Mutating a minibinder against a bacterial WYL domain-containing protein

Target sequence: MINGQVEEIRLLTGSNESKDSAVRDAAVHAKKIEQRISEGESKEDYEVAIKEHVAEIIDESNIITICRYGAKVLNTTQYTILDLDDYPVSFFDWFKSLGKLTKKERIVYKFERNIKRYPMLGNDFRIYETTKGVRVIGKKYIQPSGKKYSSIMRKLNVDRIYIQLSKKQNCYRARITPKPYRMKINTIKVKSPLDCEREPYLSWAKDYDARAERFTVVKLLKSIGQDFSHEPVIKIHDQIANASKSGRLA

Starting minibinder sequence: MEEKKPLFEANMTFEEFLDLIEEFEETGSVSPAVEDVLYDFLNDIYDEFDVSDDDPVYLLIEESEDSVSVYLKFESDDGRIFELRIIIH

This is the structural model for those sequences.
Amino acid sequence: MINGQVEEIRLLTGSNESKDSAVRDAAVHAKKIEQRISEGESKEDYEVAIKEHVAEIIDESNIITICRYGAKVLNTTQYTILDLDDYPVSFFDWFKSLGKLTKKERIVYKFERNIKRYPMLGNDFRIYETTKGVRVIGKKYIQPSGKKYSSIMRKLNVDRIYIQLSKKQNCYRARITPKPYRMKINTIKVKSPLDCEREPYLSWAKDYDARAERFTVVKLLKSIGQDFSHEPVIKIHDQIANASKSGRLA
Amino acid sequence: MEEKKPLFEANMTFEEFLDLIEEFEETGSVSPAVEDVLYDFLNDIYDEFDVSDDDPVYLLIEESEDSVSVYLKFESDDGRIFELRIIIH
Repeated sequence: MINGQVEEIRLLTGSNESKDSAVRDAAVHAKKIEQRISEGESKEDYEVAIKEHVAEIIDESNIITICRYGAKVLNTTQYTILDLDDYPVSFFDWFKSLGKLTKKERIVYKFERNIKRYPMLGNDFRIYETTKGVRVIGKKYIQPSGKKYSSIMRKLNVDRIYIQLSKKQNCYRARITPKPYRMKINTIKVKSPLDCEREPYLSWAKDYDARAERFTVVKLLKSIGQDFSHEPVIKIHDQIANASKSGRLA
Repeated sequence: MEEKKPLFEANMTFEEFLDLIEEFEETGSVSPAVEDVLYDFLNDIYDEFDVSDDDPVYLLIEESEDSVSVYLKFESDDGRIFELRIIIH
């Protein structure tokens, strides 16, 4: 492999063409976010407003934070994110033919029927499997504070805690790294954003990150409508959550 | 000792706790600071636990001369217990 020697010389200059291209793309996105911070927005101002450490600012509508238990969370005002949960019992009785489907397959089936009833949701969705249910990302942002918001979300079987949190926080949130207890890691308590810059968090996070590589947070099940998988926030979400890997859900 | 007056105390299911938070928000019967504690508690539980509607929650809100104390306890069906105590001055 004569070209391999040339590529190794490029590695000596800090680049591996085949291995580093995805890493280079992630580094470029991170650098753009850092430029926006230095251009007029203080990281501390964001952290005080949201009470969580800001791990990454993607853009004005999208940030990644560290929750109080050390997981990374995407916060967005660009997309709608739905945490879909179980059917009502009477609905299962009505649709006996759905008994051949898994729980998660039935959730998807009902969601696909419901989007016809609620055209305000838009037409373009990505549907993911999670450990306990289904995550939907919709390209169209729905303000989580309108008069009909809670009513519509309850009819969609969105997790009730999620409905209340999205209203209070005035954004949608999606955990993108595993829950620590699902990896059998002791839970860390992050009481302030500064805790993420010091011990014991720093040592804990190294173990957490190493274990997280074997897990996925979501697995893509299907897409509806036009494909938007190449949009930067979706790429970041799917990359960090290991959406295309064959790991265990956590 | 402390001259505390209970403002609210209840054992409830998690579903009833969610109903209570909505009622507090609609009626304005607790301060915004207490609301924030309740929502911080919800966020922590959502982030860390697999919640069942029947999981027990205990809430105690007490008022003294210069502070309000909020104590919350959640018991997960996996055997873990989460407690939060906040004093608001």

All structures and binding effects described here are computed predictions, and none is a measurement.

The first step mutates Tyr46 to Arg in the binder's second helix, and the result is a large predicted loss. The tyrosine lies against target Ile161, Tyr162 and Leu165 and hydrogen bonds to target Asp83. Arginine could in principle pair with that aspartate, but the variant cannot be placed reliably on the target. A flexible, charged side chain is probably a poor substitute for a ring among those hydrophobic neighbours.

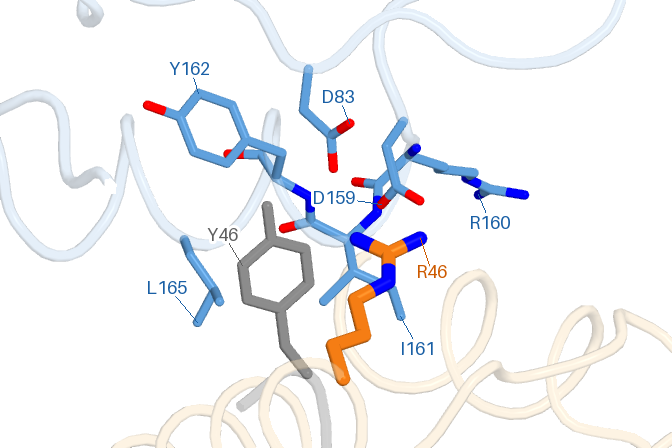
Tyr46 to Arg overlaid on the earlier pose near target Asp83, Ile161, Tyr162 and Leu165, with the old side chain gray, the new one orange and target residues blue. Dashes in these pictures mark polar contacts in a single prediction; the text goes by what most predictions agree on, which may be fewer bonds.

Tyr39 to Lys, in the same helix, sharply reduces predicted binding. The ring rests on target Gln164 and Lys168, and with lysine the binding pose becomes uncertain. Long polar side chains like these offer a ring their methylene groups to lean on, so the likely cost is the loss of that broad contact, perhaps worsened by a positive charge beside Lys168.

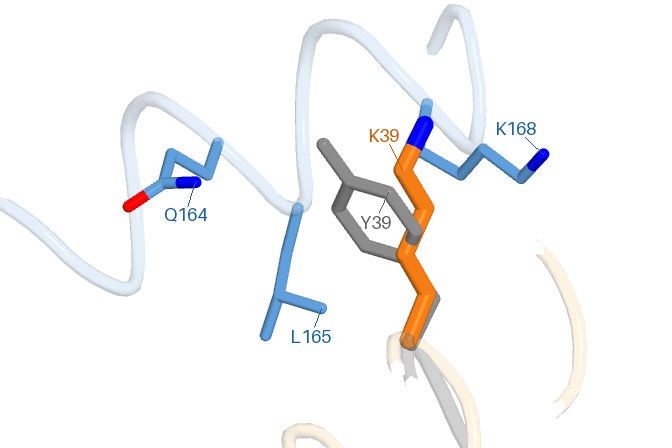
Tyr39 to Lys overlaid on the earlier pose, with target Gln164, Leu165 and Lys168.

One turn earlier in the helix, Asp36 to Ser gives a predicted loss. The aspartate forms a salt bridge with target Lys168, which a short, neutral serine cannot do. The variant has no dependable pose to inspect, but the result suggests that this charge pair is useful.

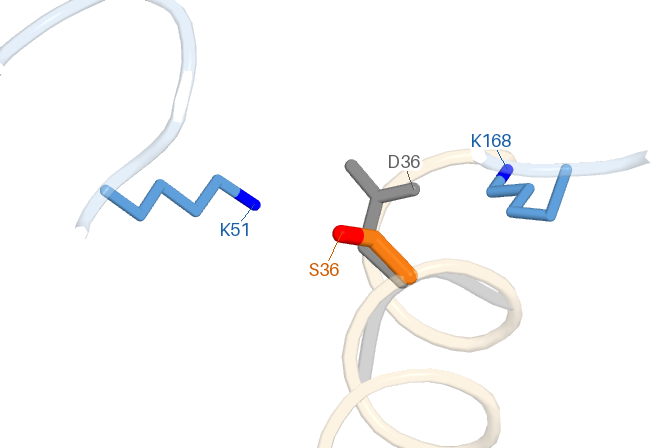
Asp36 to Ser overlaid on the earlier pose, with target Lys51 and Lys168.

With Glu15 to Leu in the binder's first helix, predicted binding is unchanged. Both side chains only graze target Arg160, so there seems to be little to gain or lose here in this pose. The starting sequence remains the best design so far.

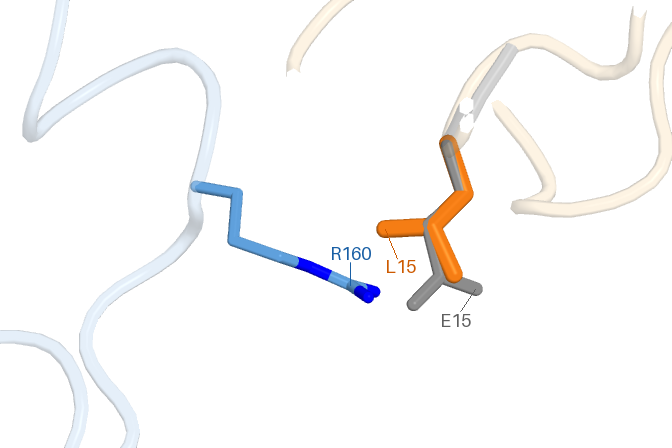
Glu15 to Leu shown in the new pose, with target Arg160.

The next step combines Glu35 to Asn and Glu48 to Ile, toward opposite ends of the second helix, for a large predicted loss. Glu35 makes another salt bridge to target Lys168, while Glu48 lies against target Tyr69. Both acidic groups are removed, and no trustworthy pose emerges. Either mutation could be responsible, or both.

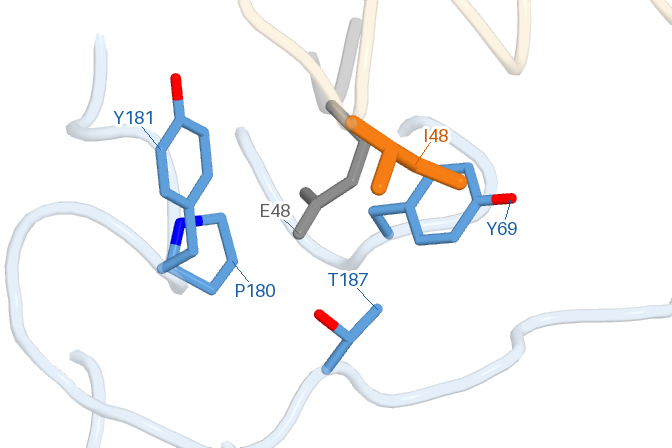
Glu48 to Ile overlaid on the earlier pose, with target Tyr69, Pro180, Tyr181 and Thr187.

Mutating binder Tyr46 to Leu greatly reduces predicted binding. Leucine should suit target Ile161 and Leu165 chemically, but it is shorter, lacks a ring and cannot hydrogen bond to target Asp83. The pose is again unresolved. Since both arginine and leucine fare badly, the site appears to need tyrosine's combination of a flat hydrophobic face and a polar tip.

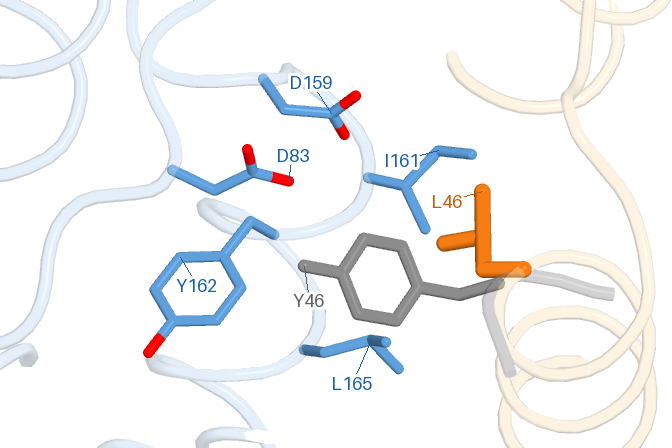
Tyr46 to Leu overlaid on the earlier pose, with target Asp83, Ile161, Tyr162 and Leu165.

For binder Tyr39 to Glu, the predicted loss is large. Glutamate might pair with target Lys168, but it gives up the ring that covers that lysine and target Gln164, and the model finds no convincing placement. With both charges now tried, the missing ring is a better explanation than charge repulsion alone.

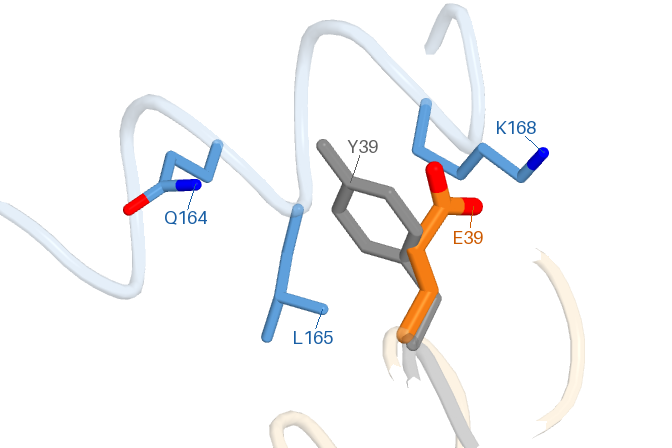
Tyr39 to Glu overlaid on the earlier pose, with target Gln164, Leu165 and Lys168.

Lys4 to Tyr and Asp53 to Lys, both in binder loops, together improve predicted binding. Neither position touches the target consistently, before or after. Elsewhere, binder Glu25 gains a salt bridge to target Lys167 and binder Phe82 settles against target Arg10. Any effect seems indirect, and it cannot be assigned to one mutation. Both are carried forward in the best design so far.

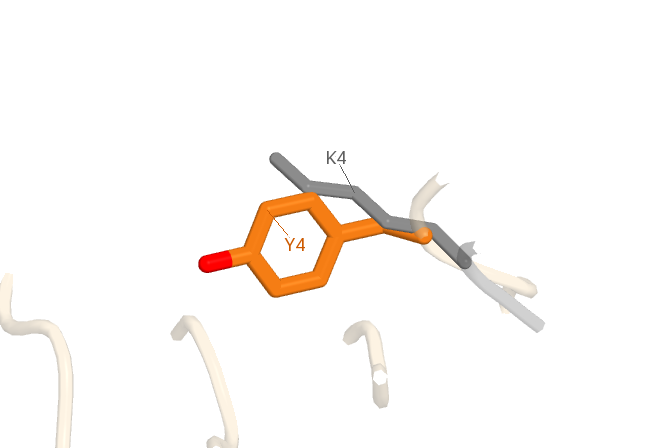
Lys4 to Tyr shown in the new pose, with no target residue near enough to draw.

Arg80 to Gln, in the binder's fourth strand, produces a predicted loss. The arginine lies against target Tyr181, an aromatic partner that suits its long chain and flat charged group, whereas glutamine makes no lasting contact. The binder shifts, and although its Leu18 reaches target Gln164, the salt bridges from binder Glu25, Asp40 and Asp44 to target Lys167, Arg68 and Arg10, respectively, disappear. Arg80 may help hold the orientation.

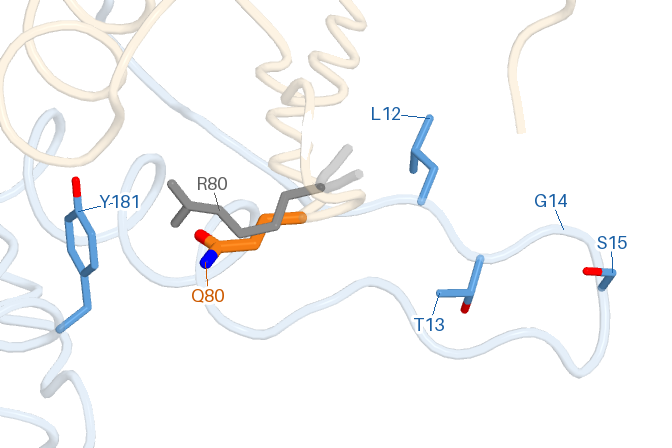
Arg80 to Gln, with target Leu12, Ser15 and Tyr181.

Further along that strand, Leu84 to Ser brings a predicted gain. The leucine touches target Arg10, while the smaller serine only brushes target Glu8, and the pose moves. Binder Leu18 gains contact with target Gln164, Asp47 a salt bridge to target Arg173, and Phe49 a backbone hydrogen bond to target Lys179. Binder Glu25 and Asp50 lose their bridges to target Lys167 and Lys132, and Phe82 leaves target Arg10. Trimming the side chain may let the helices seat better. Ser84 joins the best design so far.

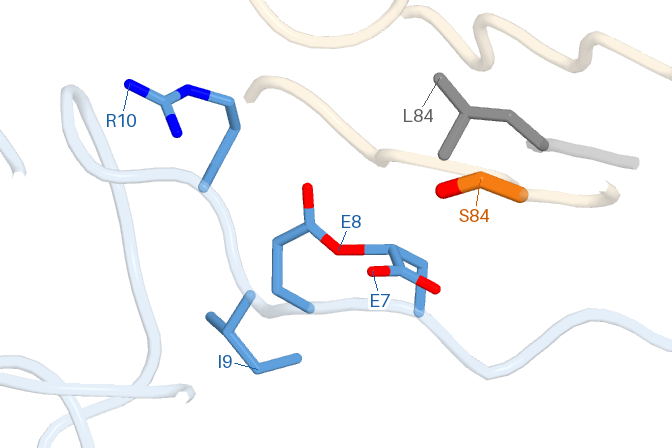
Leu84 to Ser, with target Glu7, Glu8, Ile9 and Arg10.

Predicted binding is strongly reduced by Tyr71 to Arg in the binder's third strand. Neither residue has a consistent target contact, and the one addition, binder Asp40 against target Arg68, does not explain a loss. The tyrosine may support the binder's own fold, though that is a guess.

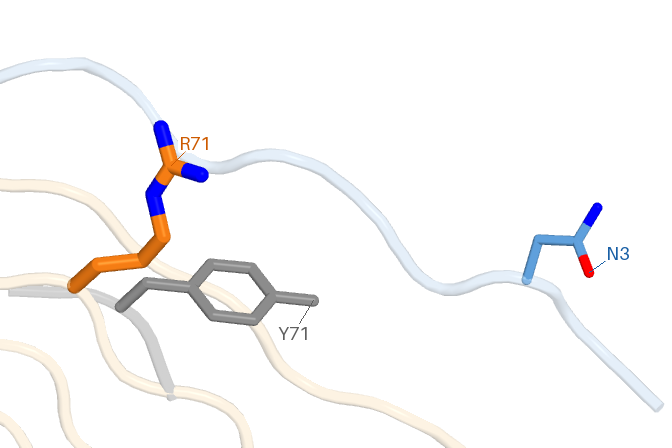
Tyr71 to Arg, with target Asn3.

Pairing Leu18 to Asn in the first helix with Ala33 to Glu in the second gives a large predicted loss. Leu18 fits against target Arg160, Ile161 and Gln164, whereas Ala33 has no regular partner on the target. The variant's pose is uncertain. Losing leucine's hydrophobic contact is the more obvious suspect, but this step does not separate the two mutations.

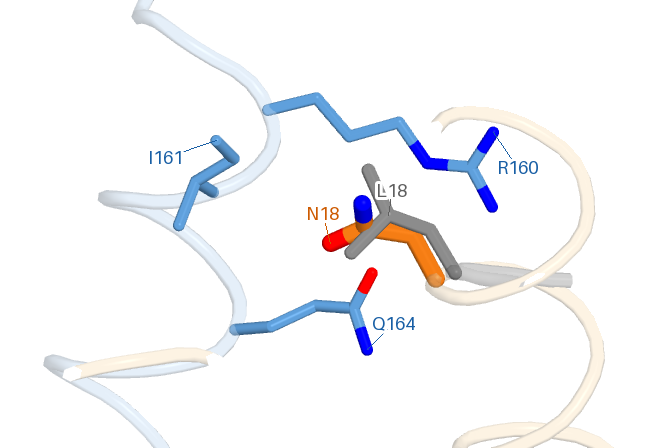
Leu18 to Asn overlaid on the earlier pose, with target Arg160, Ile161 and Gln164.

Asn43 to Gln in the second helix, together with Ile86 to Val in the fourth strand, leaves predicted binding about the same. The longer amide keeps the hydrogen bond to target Gln169 and also reaches target Leu165. Valine touches target Arg10 as isoleucine does, while binder Asp47 loses its bridge to target Arg173. These conservative mutations seem tolerated as a pair, but they are not kept.

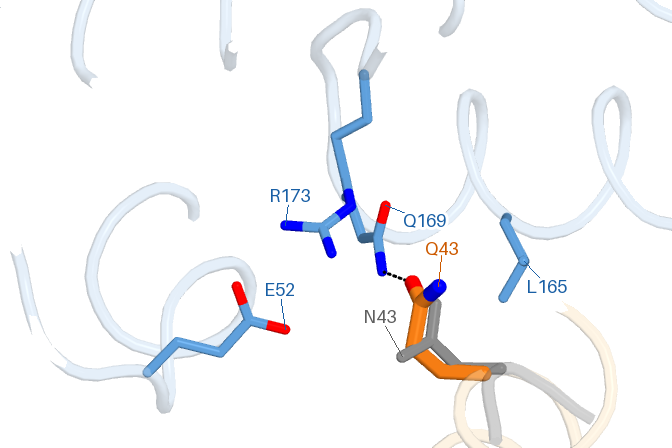
Asn43 to Gln, with target Glu52, Leu165, Gln169 and Arg173.

When Leu42 to Phe in the second helix accompanies Ile86 to Val, a large predicted loss follows. Leu42 lightly touches target Ile161, Gln164 and Leu165; phenylalanine skims only Ile161 and Leu165, and Val86 loses target Arg10. The binder shifts and forms new hydrogen bonds to target Gln164 and Lys179, but its Leu18 and Glu22 no longer nestle against Gln164, and its Asn43 loses the bond to target Gln169. Because Val86 seemed tolerated in the previous step, the bulky ring is the likelier cause, although it is not tested alone.

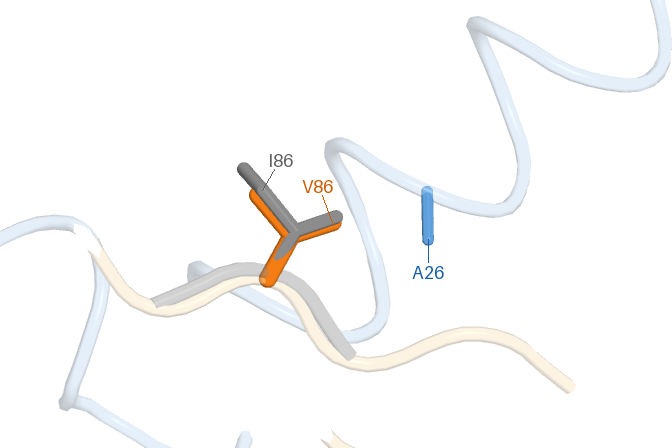
Ile86 to Val shown in the new pose, with target Ala26.

Asp47 to Leu, in the second helix, improves predicted binding. The aspartate touches target Cys67 and forms a salt bridge with target Arg173, but it also sits close to the negative charge of target Glu52. Leucine keeps the Cys67 contact and adds target Val73. Relieving the repulsion and covering a hydrophobic patch apparently outweigh the lost bridge, and Leu47 becomes part of the best design so far.

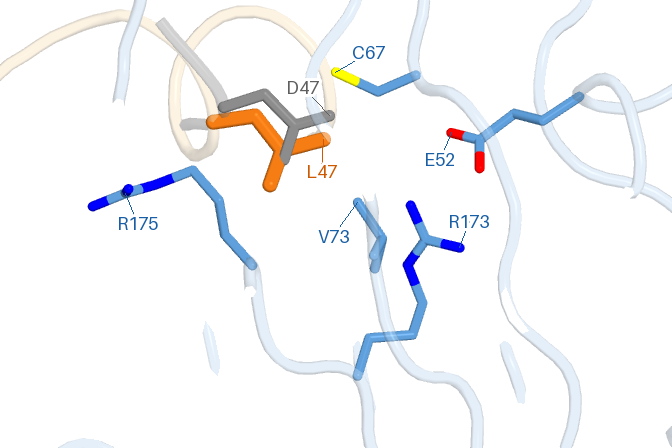
Asp47 to Leu, with target Glu52, Cys67, Val73, Arg173 and Arg175.

Back in the first helix, Leu18 to Arg causes a large predicted loss. Arginine still contacts target Arg160, Ile161 and Gln164, and adds a backbone hydrogen bond with Gln164, but it brings a positive charge next to Arg160. The pose shifts, and binder Glu15 and Glu22 both lose their salt bridges to that target arginine. New contacts from the second helix to target Gln164, Leu165 and Lys168 evidently do not compensate.

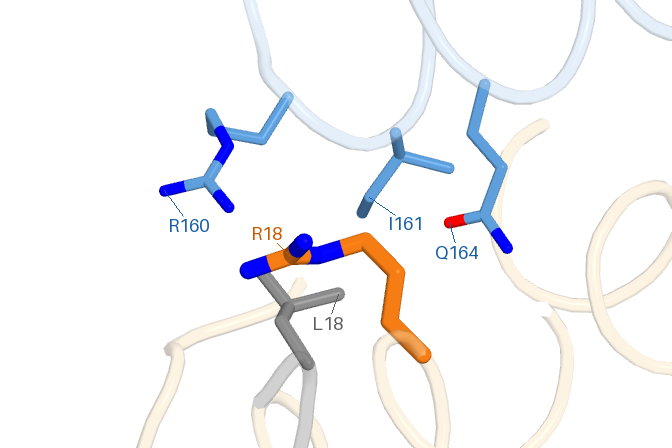
Leu18 to Arg, with target Arg160, Ile161 and Gln164.

Leu18 to Thr, combined with Glu83 to Ser in the binder's fourth strand, reduces predicted binding. Threonine trades leucine's nonpolar contacts for hydrogen bonds with target Arg160 and Gln164, the latter through backbone. Binder position 83 goes from grazing target Gln5 and Glu7 to grazing target Lys189. The shifted pose gains some second-helix contacts, but binder Glu22 loses its bridge to target Arg160 and Val51 leaves target Ile161. Ser83 may contribute, yet all three polar replacements of Leu18 accompany losses, which points to a need for a hydrophobic side chain there.

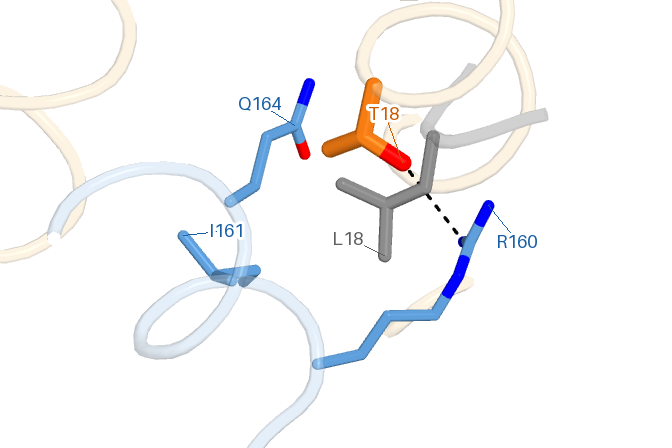
Leu18 to Thr, with target Arg160, Ile161 and Gln164.

Arg85 to His and Ile86 to Tyr, neighbours in the fourth strand, together give a predicted loss. Position 85 only skims target Ile9 with either residue. Tyr86 rests on target Glu8, replacing isoleucine's faint contacts with target Ile9 and Arg10. The binder moves, bringing its Glu48 against target Thr187 and its Phe82 against target Tyr69. These added contacts do not account for the loss, and neither mutation can be singled out.

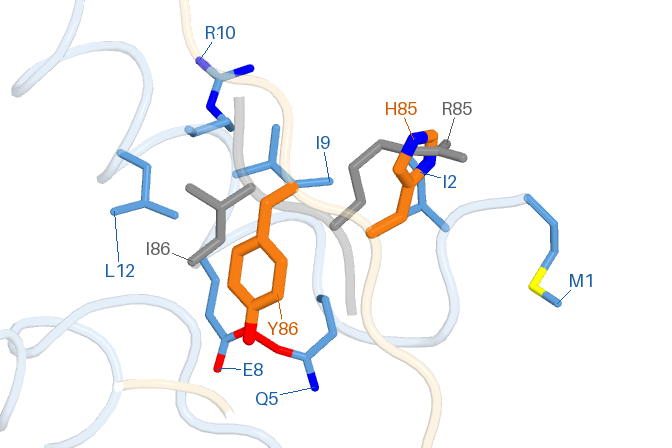
Arg85 to His and Ile86 to Tyr, with target Glu8, Ile9, Arg10 and Leu12.

The best design overall carries Lys4 to Tyr, Asp47 to Leu, Asp53 to Lys and Leu84 to Ser. It shows a large predicted gain over the start, and its interface is modelled with confidence.

Final sequence: MEEYKPLFEANMTFEEFLDLIEEFEETGSVSPAVEDVLYDFLNDIYLEFDVSKDDPVYLLIEESEDSVSVYLKFESDDGRIFESRIIIH

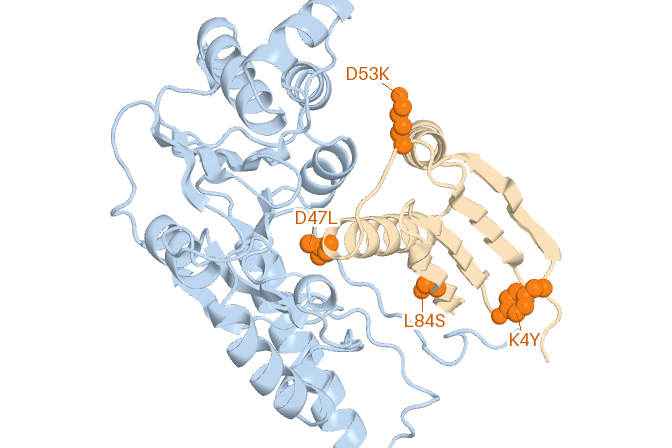
The final complex, with the target pale blue, the binder pale orange and the side chains that differ from the start as orange spheres.

The predictions favor a binder that covers the target helix from Arg160 to Gln169 with hydrophobic and aromatic side chains. They call for tyrosine at binder position 46, reaching target Asp83 across Ile161, Tyr162 and Leu165, for tyrosine at 39 over target Gln164 and Lys168, and for leucine at 18 beside target Ile161. Binder Phe14, Leu42 and Val51 complete the cover of Ile161, and position 47 does better with leucine against target Cys67 and Val73 than with an acid near target Glu52.

Around that centre, the model pairs binder acids with target bases: Glu15, Asp19 and Glu22 with Arg160, Asp36 with Lys168, Asp44 with Arg68, and Asp50 with Lys132, Lys179 and Arg182. Of these, only Asp36 shows a predicted cost when mutated alone; Glu15 appears dispensable in the starting design, and the rest are untested. The predictions also favor keeping binder Arg80 against target Tyr181 and Tyr71 in its strand, with an amide at 43 for target Gln169 and a small residue at 84. They argue against removing either interface tyrosine, placing a polar or positive side chain at 18 and, less certainly, adding bulk at 42.